# Side-chain swaps in a minibinder for a Sporosarcina phage-domain protein

Target sequence: ELDVVSVIDYLNDKTTKQFNASSKATARLVTARLREGYSVFDCQKVIDTKAREWLDDPRWQKYLRPSTLFNATNFENYLEESRGIKSPASGPPKPFELDFSKGET

Starting binder sequence: SEVEIVVNLEEETARRLRSKLREARENGDFEARARLARLVLRQLEESDVREYGVSAEVVRELLKTLDEDPDKIDIYFEEGDLYFYVNN

Predicted structure:
Amino acid sequence: ELDVVSVIDYLNDKTTKQFNASSKATARLVTARLREGYSVFDCQKVIDTKAREWLDDPRWQKYLRPSTLFNATNFENYLEESRGIKSPASGPPKPFELDFSKGET
Amino acid sequence: SEVEIVVNLEEETARRLRSKLREARENGDFEARARLARLVLRQLEESDVREYGVSAEVVRELLKTLDEDPDKIDIYFEEGDLYFYVNN
Repeated sequence: ELDVVSVIDYLNDKTTKQFNASSKATARLVTARLREGYSVFDCQKVIDTKAREWLDDPRWQKYLRPSTLFNATNFENYLEESRGIKSPASGPPKPFELDFSKGET
Repeated sequence: SEVEIVVNLEEETARRLRSKLREARENGDFEARARLARLVLRQLEESDVREYGVSAEVVRELLKTLDEDPDKIDIYFEEGDLYFYVNN
């Protein structure tokens, strides 16, 4: 819990946003990463890496948020970027568009 | 531990999905959550899931769980995102 608050406070400080560490969705995402053995420092590196890339970009700055940064697949990729193991992605994962007509019948 | 994914929805998709769940609740359609969850997961499975930040293995596992015990799957929205969790 304290580690979750620390991570979200860091994100808010870096992005000037006001995400709520008590949000069920946010707390679950960050807690899951910590339970997988990643540290608060790992979370901070991900925040730093993507803020450096996205914060000043009007297209991408809205993706500096817990649901993008701490999604399991994304987090691993972004952490590898911060360590120089993997090249930066060109942008955040794209929004999914659902075809509501396919499953109705 | 728990299996989870988060799907960022296109704005109109999010609006319509939220509306359909509200209508289902008002109409007493208790299976709408499972039906809509399956619709999303099947279309993700048919896509290049890496473009959407999800794992194909997790999508398949969630679909299996929905077939076996749909009450184990929790879905909800926050800020245009659809979350999937498996409850024990």

The target is a conserved phage C-terminal domain-containing protein from Sporosarcina, or possibly one domain of it. The strands of the 88-residue binder lie against a helical surface that includes target Ala25, Arg28, Leu29 and Ser67. The target's tail, from Lys94 to Gly103, runs alongside the binder's first strand and helices, presenting Phe96, Leu98 and Phe100.

All structures and binding effects here are computed, and would take experiments to confirm. Each variant is made from the incumbent, the best design so far, and compared with it. Swaps always refer to binder positions.

## p.Tyr83Trp

The swap p.Tyr83Trp is predicted to be deleterious. Either ring on the third strand rests against target Ala25 and Leu29, but with tryptophan, binder Tyr76 loses its contact with Ala25. The larger indole may crowd its neighbour. The starting design remains the incumbent.

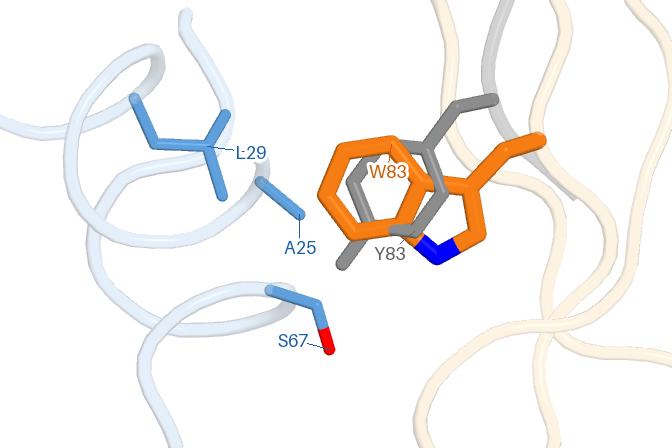
The p.Tyr83Trp site, with the old side chain gray, the new one orange and target Ala25, Leu29 and Ser67 blue. Only one of the repeated predictions is pictured each time, with dashes for its possible hydrogen bonds; some don't hold up in repeat predictions, and the text doesn't count them.

## p.Ile5Val

Predicted binding is essentially unchanged by p.Ile5Val, which is not kept. Neither side chain at this first-strand position engages the target consistently.

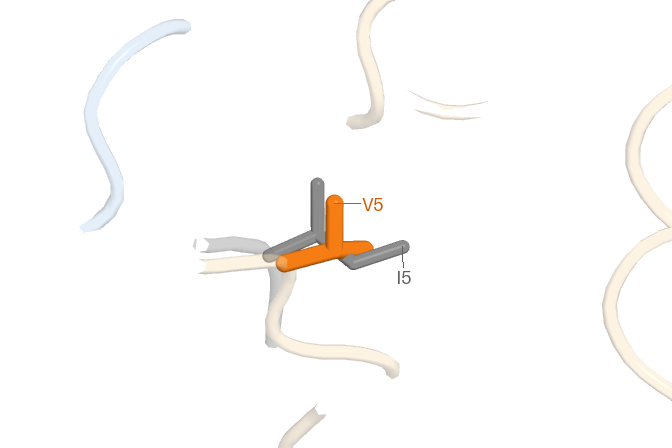
The p.Ile5Val site, with no target residue near enough to draw.

## p.Tyr76Phe

With p.Tyr76Phe, the variant ranks level with the incumbent, which stays. Both rings meet target Ala25 from the second strand, so the hydroxyl seems dispensable here.

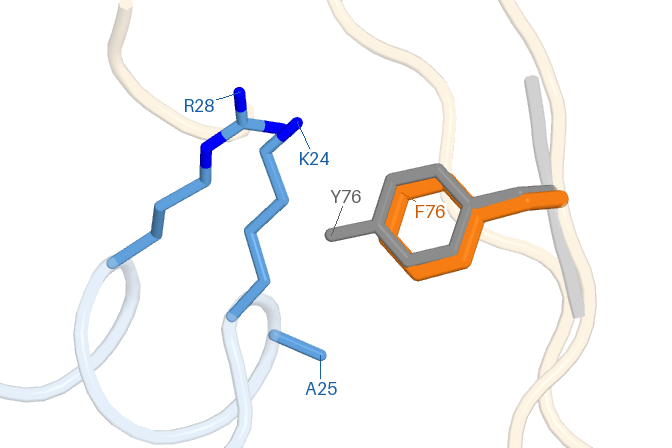
The p.Tyr76Phe swap beside target Lys24, Ala25 and Arg28.

## p.Glu51Asp and p.Tyr76Glu

Together, p.Glu51Asp and p.Tyr76Glu are predicted to be neutral. The shorter loop acid preserves the backbone hydrogen bond, packing and salt bridge with target Lys94. Binder Glu76 trades contact with target Ala25 for a salt bridge to Lys24, while binder Val6 and Gly53 add contacts with target Asn71. The exchange brings no net advantage, and neither swap is retained.

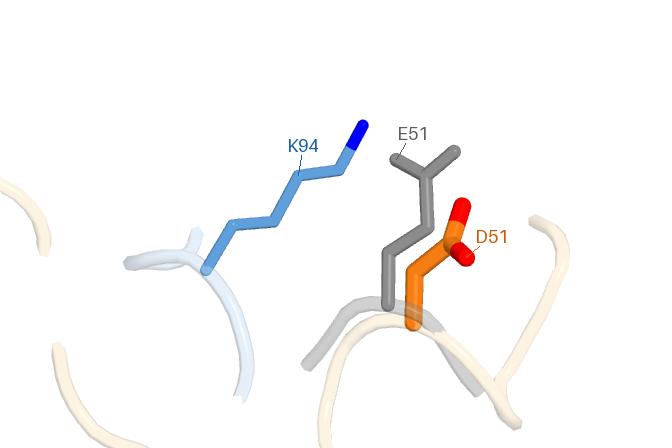
The p.Glu51Asp swap next to target Lys94.

## p.Glu4Lys and p.Glu79Leu

The variant carrying p.Glu4Lys and p.Glu79Leu ranks lower and is dropped. Strand position 4 has no stable partner before or after. Loop position 79 only grazes target Arg65, plus Phe19 once it is leucine. These contacts do not explain the loss, though extra positive charge might suit this arginine-rich site poorly.

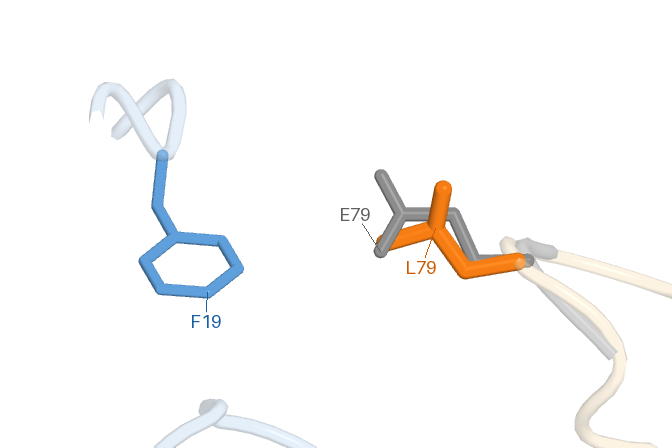
The p.Glu79Leu swap with target Phe19.

## p.Tyr52Gln and p.Asp81Gln

Predicted binding is greatly reduced by p.Tyr52Gln with p.Asp81Gln. In the incumbent, binder Tyr52 lies against target Lys94, Pro95 and Phe96, while binder Asp81 forms a salt bridge with target Arg65 and a hydrogen bond with Ser67. The variant cannot be placed reliably on the target. Losing the ring, the charge or both could be responsible.

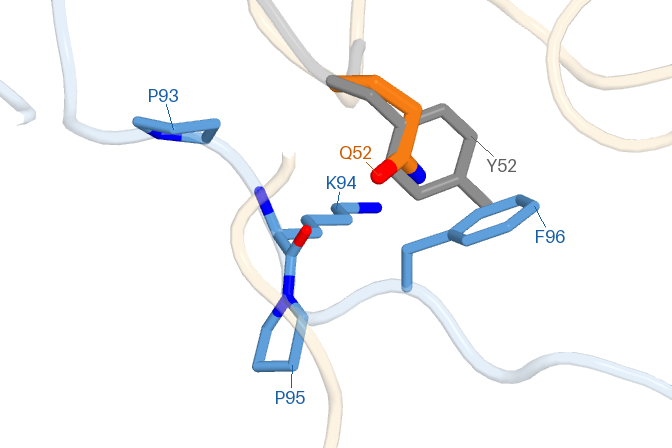
The p.Tyr52Gln swap with target Pro93, Lys94, Pro95 and Phe96.

## p.Asp69Ala

The prediction for p.Asp69Ala is neutral. This loop position has no lasting target contact in either form, and the aspartate stays.

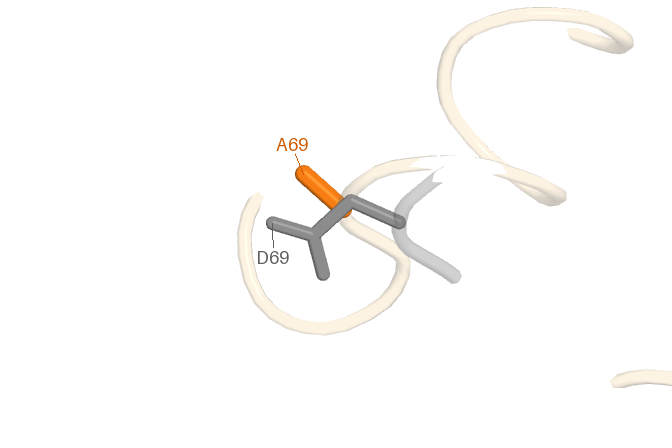
The p.Asp69Ala site, with no target residue within drawing range.

## p.Tyr76Ile

Introducing p.Tyr76Ile leaves predicted binding about the same. Isoleucine leans on target Lys24 instead of Ala25, suggesting that this position needs no aromatic ring. The incumbent keeps its tyrosine.

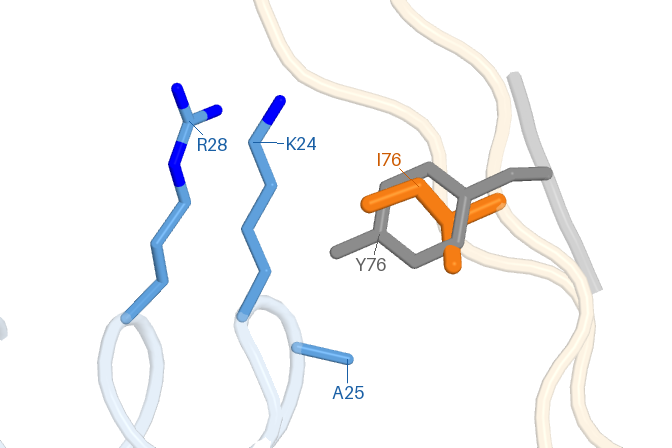
The p.Tyr76Ile swap near target Lys24, Ala25 and Arg28.

## p.Tyr76Phe and p.Glu79Asp

Pairing p.Tyr76Phe with p.Glu79Asp is predicted to be neutral. The ring still meets target Ala25, and the shorter acid still only brushes target Arg65. Binder Gly53 gains a backbone hydrogen bond to target Asn71 without evident benefit, and the pair is set aside.

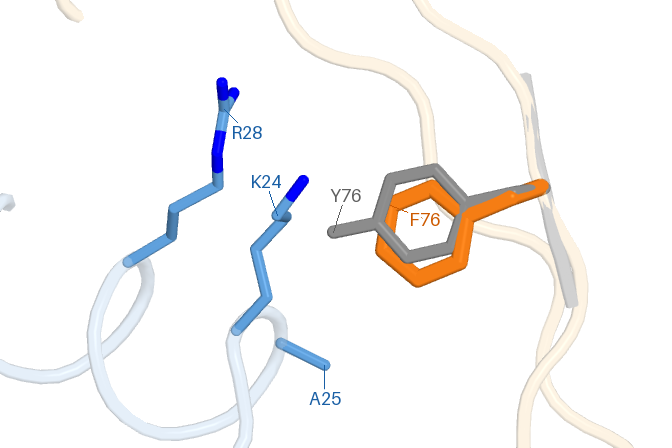
Target Lys24, Ala25 and Arg28 around p.Tyr76Phe.

## p.Asp74Gly

Predicted binding is reduced by p.Asp74Gly. Neither residue holds a persistent target contact in this comparison, so the interface offers no direct explanation. Glycine is a poor strand former and may loosen the binder's second strand.

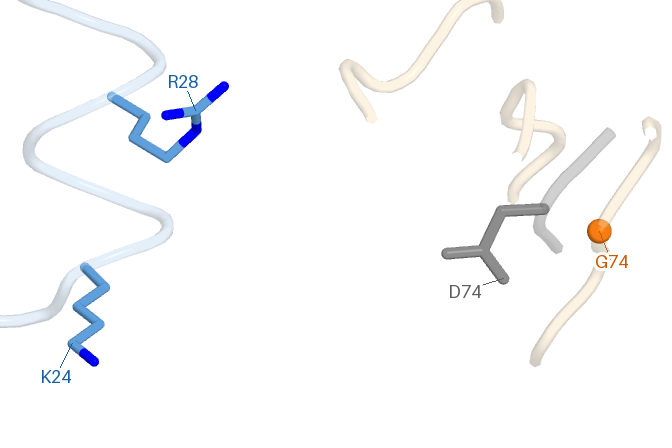
The p.Asp74Gly swap with target Lys24 and Arg28.

## p.Val6Lys and p.Glu46Asp

With p.Val6Lys and p.Glu46Asp, the design ranks far lower. Binder Val6 originally sits against target Leu29 and hydrogen-bonds through its backbone to Asn71, whereas binder Glu46 merely skims target Lys102. No dependable bound arrangement emerges for the variant. A charge forced against leucine is the likelier cause, although the swaps are not separated.

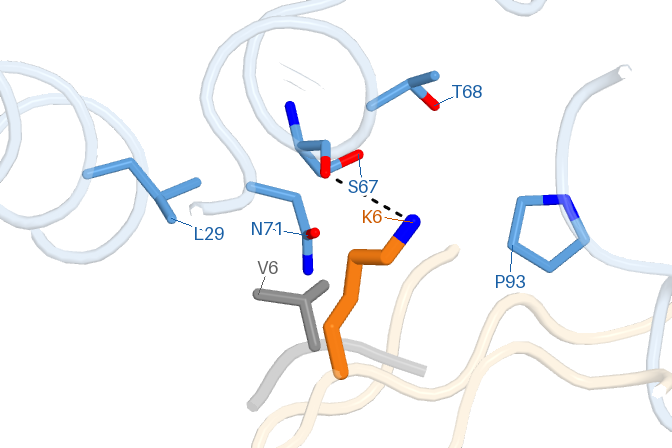
The p.Val6Lys swap among target Leu29, Ser67, Thr68, Asn71 and Pro93.

## p.Tyr52Phe

The p.Tyr52Phe variant ranks alongside the incumbent without replacing it. Phenylalanine preserves the loop's packing against target Lys94, Pro95 and Phe96, which suggests that the ring does the work and the hydroxyl adds little.

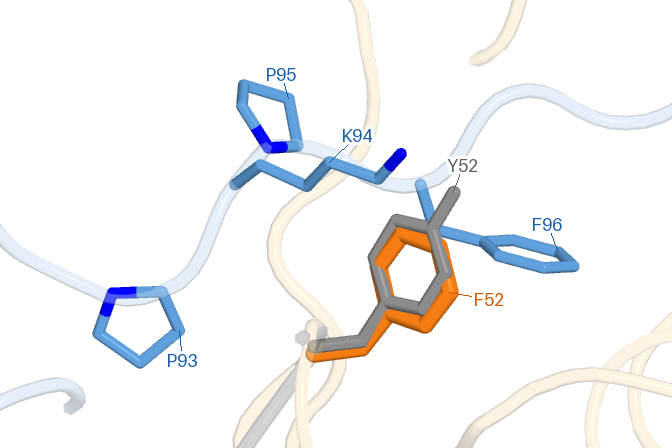
The p.Tyr52Phe swap beside target Pro93 through Phe96.

## p.Glu46Ala

The swap p.Glu46Ala is predicted to be neutral and is not adopted. It removes the second helix's glancing contact with target Lys102. That tolerance supports the suspicion that p.Val6Lys drives the earlier loss.

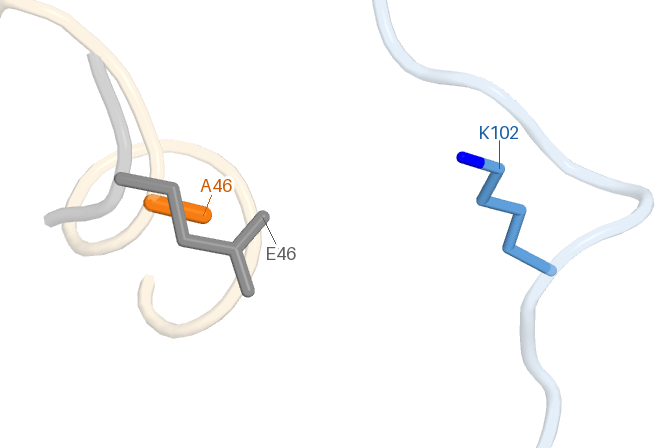
The p.Glu46Ala swap near target Lys102.

## p.Glu10Met and p.Tyr85Phe

Predicted binding is greatly improved by p.Glu10Met with p.Tyr85Phe, and this variant becomes the incumbent. Binder Glu10 places a negative charge beside target Glu97. Methionine removes that likely repulsion, keeps the backbone hydrogen bond to target Phe96 and extends its packing across Pro95, Phe96 and Glu97.

On the third strand, binder Tyr85 contacts target Arg28, while Phe85 also reaches Leu29, a natural partner for a nonpolar ring. Binder Glu2 gains a salt bridge to target Arg28, and binder Glu4 now touches target Leu29 and hydrogen-bonds to the Ala72 backbone. Binder Val6 loses its hydrogen bond to target Asn71. This comparison cannot divide the credit between the swaps.

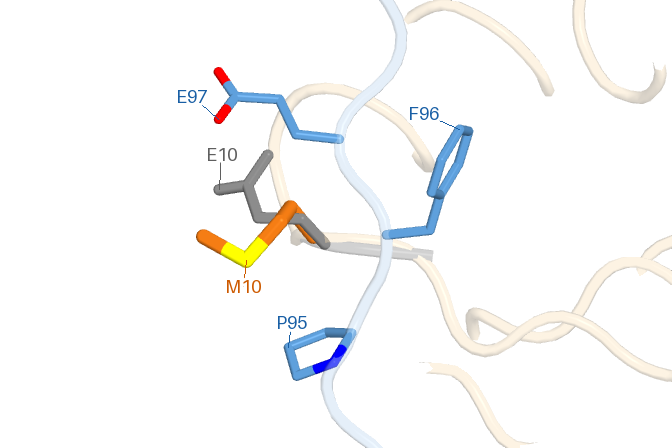
The p.Glu10Met swap alongside target Pro95, Phe96 and Glu97.

## p.Thr13Ser

Adding p.Thr13Ser is predicted to be beneficial, so it joins Met10 and Phe85 in the incumbent. In the first helix, serine keeps threonine's packing on target Leu98 and the hydrogen bond to its backbone, but gives up Phe100. Binder Leu9 now reaches target Leu98, binder Leu39 and Gln43 lose it, and binder Glu2 loses its bridge to target Arg28. Removing a methyl group may let the tail settle better, though the contacts alone do not account for the gain.

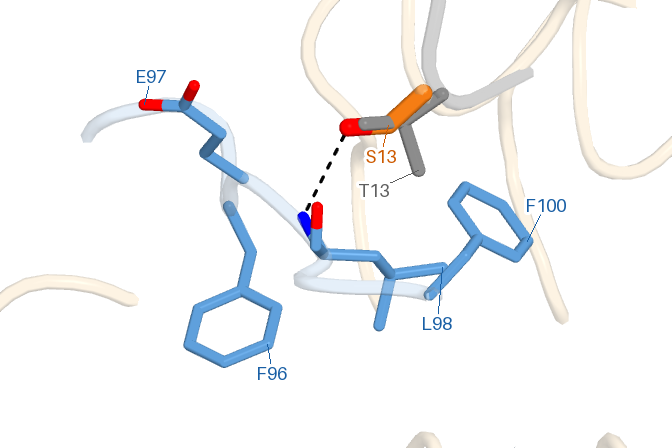
The p.Thr13Ser swap with target Phe96, Glu97, Leu98 and Phe100.

## p.Leu9Gln and p.Phe85Leu

The combination of p.Leu9Gln and p.Phe85Leu is predicted to be strongly deleterious. Binder Leu9 nestles against target Phe96 and Leu98, which polar glutamine hardly reaches. Binder Leu85 keeps target Arg28 but loses Leu29. Binder Glu2 also parts from target Ala32, and binder Glu4 from target Leu29 and Arg33. New contacts from the binder's helices to target Leu98 do not compensate. Both hydrophobic patches are disturbed, so either swap could be to blame.

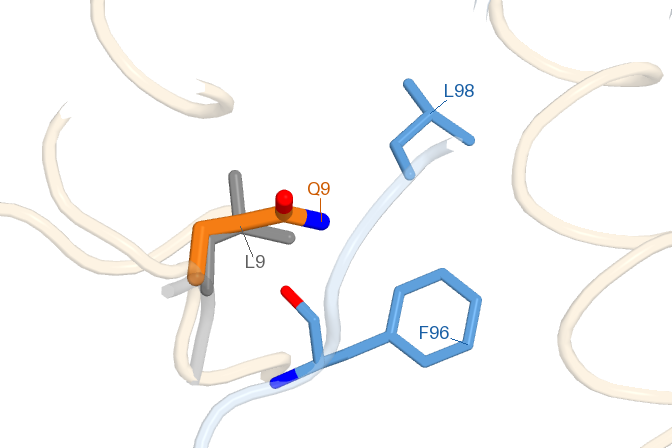
The p.Leu9Gln swap by target Phe96 and Leu98.

## p.Leu39Phe

Predicted binding is effectively unchanged with p.Leu39Phe. From the second helix, leucine touches target Phe100, and phenylalanine adds Leu98, Gly103 and Glu104. Binder Arg35 gains a salt bridge to target Glu104, but binder Leu17 loses target Phe100. The changes may offset each other, and leucine stays.

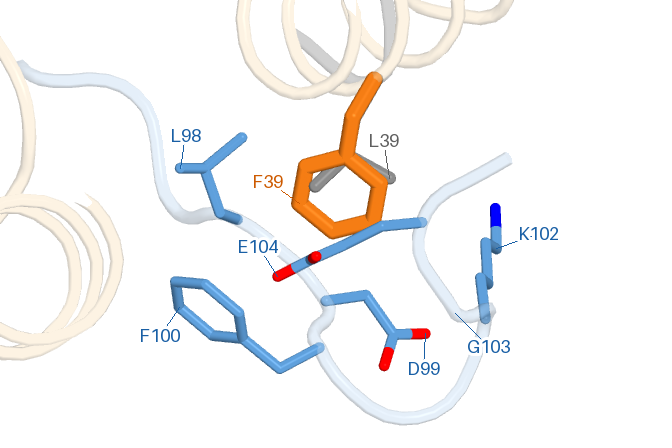
The p.Leu39Phe swap amid target Leu98, Phe100, Gly103 and Glu104.

## p.Phe85Tyr

The reversion p.Phe85Tyr ranks far lower. Tyrosine retains target Arg28 but loses Leu29. As in the Leu85 variant, binder Glu2 and Glu4 lose their contacts with target Ala32, Leu29 and Arg33, while binder Leu17 picks up target Leu98. This variant isolates position 85 and shows that phenylalanine matters greatly to the prediction in this background. A hydroxyl plausibly keeps the ring from seating against target Leu29, whereas leucine may lack the reach.

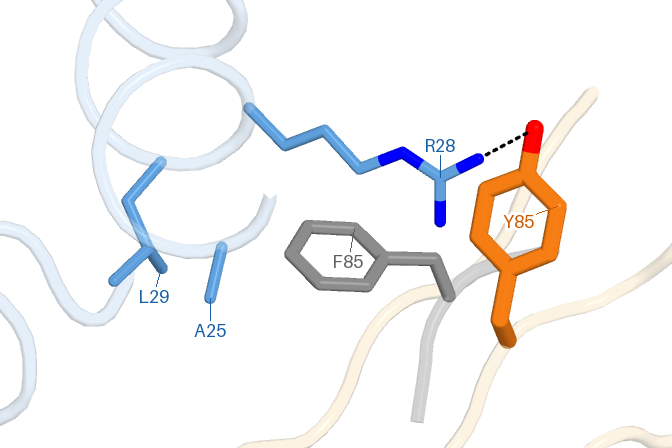
The p.Phe85Tyr swap with target Ala25, Arg28 and Leu29.

## p.Asn8His and p.Leu39Phe

Combining p.Asn8His with p.Leu39Phe is predicted to be neutral, and neither is kept. Histidine retains asparagine's contact with target Pro95 and backbone hydrogen bond to Phe96, adding packing and a hydrogen bond with Arg65. Binder Phe39 spreads from target Phe100 to Leu98, Asp99 and Gly103. Binder Gln43 regains target Leu98, while binder Leu17 again loses target Phe100. Extra contacts need not mean stronger predicted binding.

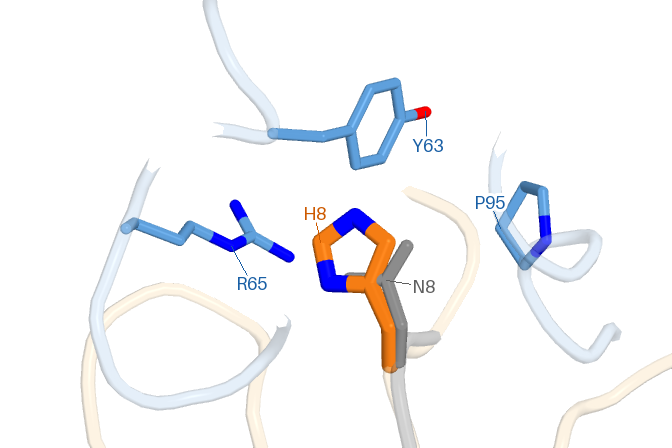
The p.Asn8His swap near target Tyr63, Arg65 and Pro95.

## The design with p.Glu10Met, p.Thr13Ser and p.Tyr85Phe

The best design carries these three swaps and ranks far higher than the start, with a confidently modelled interface.

Final sequence: SEVEIVVNLMEESARRLRSKLREARENGDFEARARLARLVLRQLEESDVREYGVSAEVVRELLKTLDEDPDKIDIYFEEGDLYFFVNN

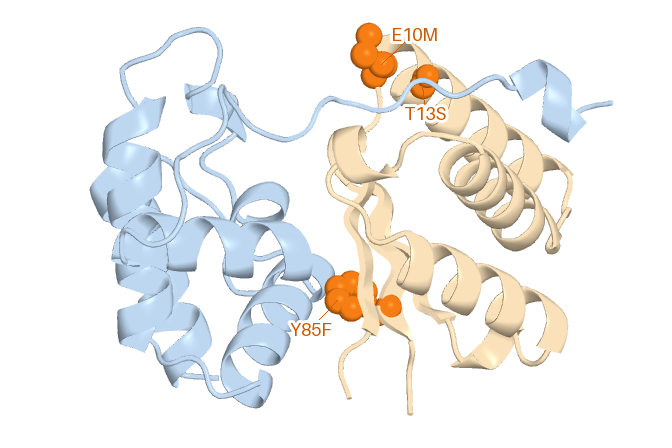
The whole complex, with the target pale blue, the binder pale orange and the side chains that differ from the start as orange spheres.

## What this target wants

On the helical surface, the predictions favor nonpolar cover for target Leu29, supplied by binder Val6, Tyr83 and Phe85. Phenylalanine at 85 is the clearest preference. Acids surround this patch in the final model, where binder Glu4, Asp74 and Asp81 pair with target Arg33, Arg28 and Arg65, respectively.

Along the tail, the favored design hydrogen-bonds to the target's backbone through positions 8, 10, 13, 43 and 51, and offers hydrophobic surfaces to target Phe96, Leu98 and Phe100. Serine is preferred to threonine at 13, and either tyrosine or phenylalanine serves at 52. Binder Leu9 and Met10 appear well suited, though, like Val6 and Asp81, they are tested only in paired swaps.

The predictions argue against tyrosine at 85, tryptophan at 83 and glycine at 74. Less certainly, they discourage lysine at 6, leucine at 85 and glutamine at 9, 52 or 81. Positions 5, 39, 46, 69 and 76 tolerate the neutral swaps described here, but yield no predicted gain.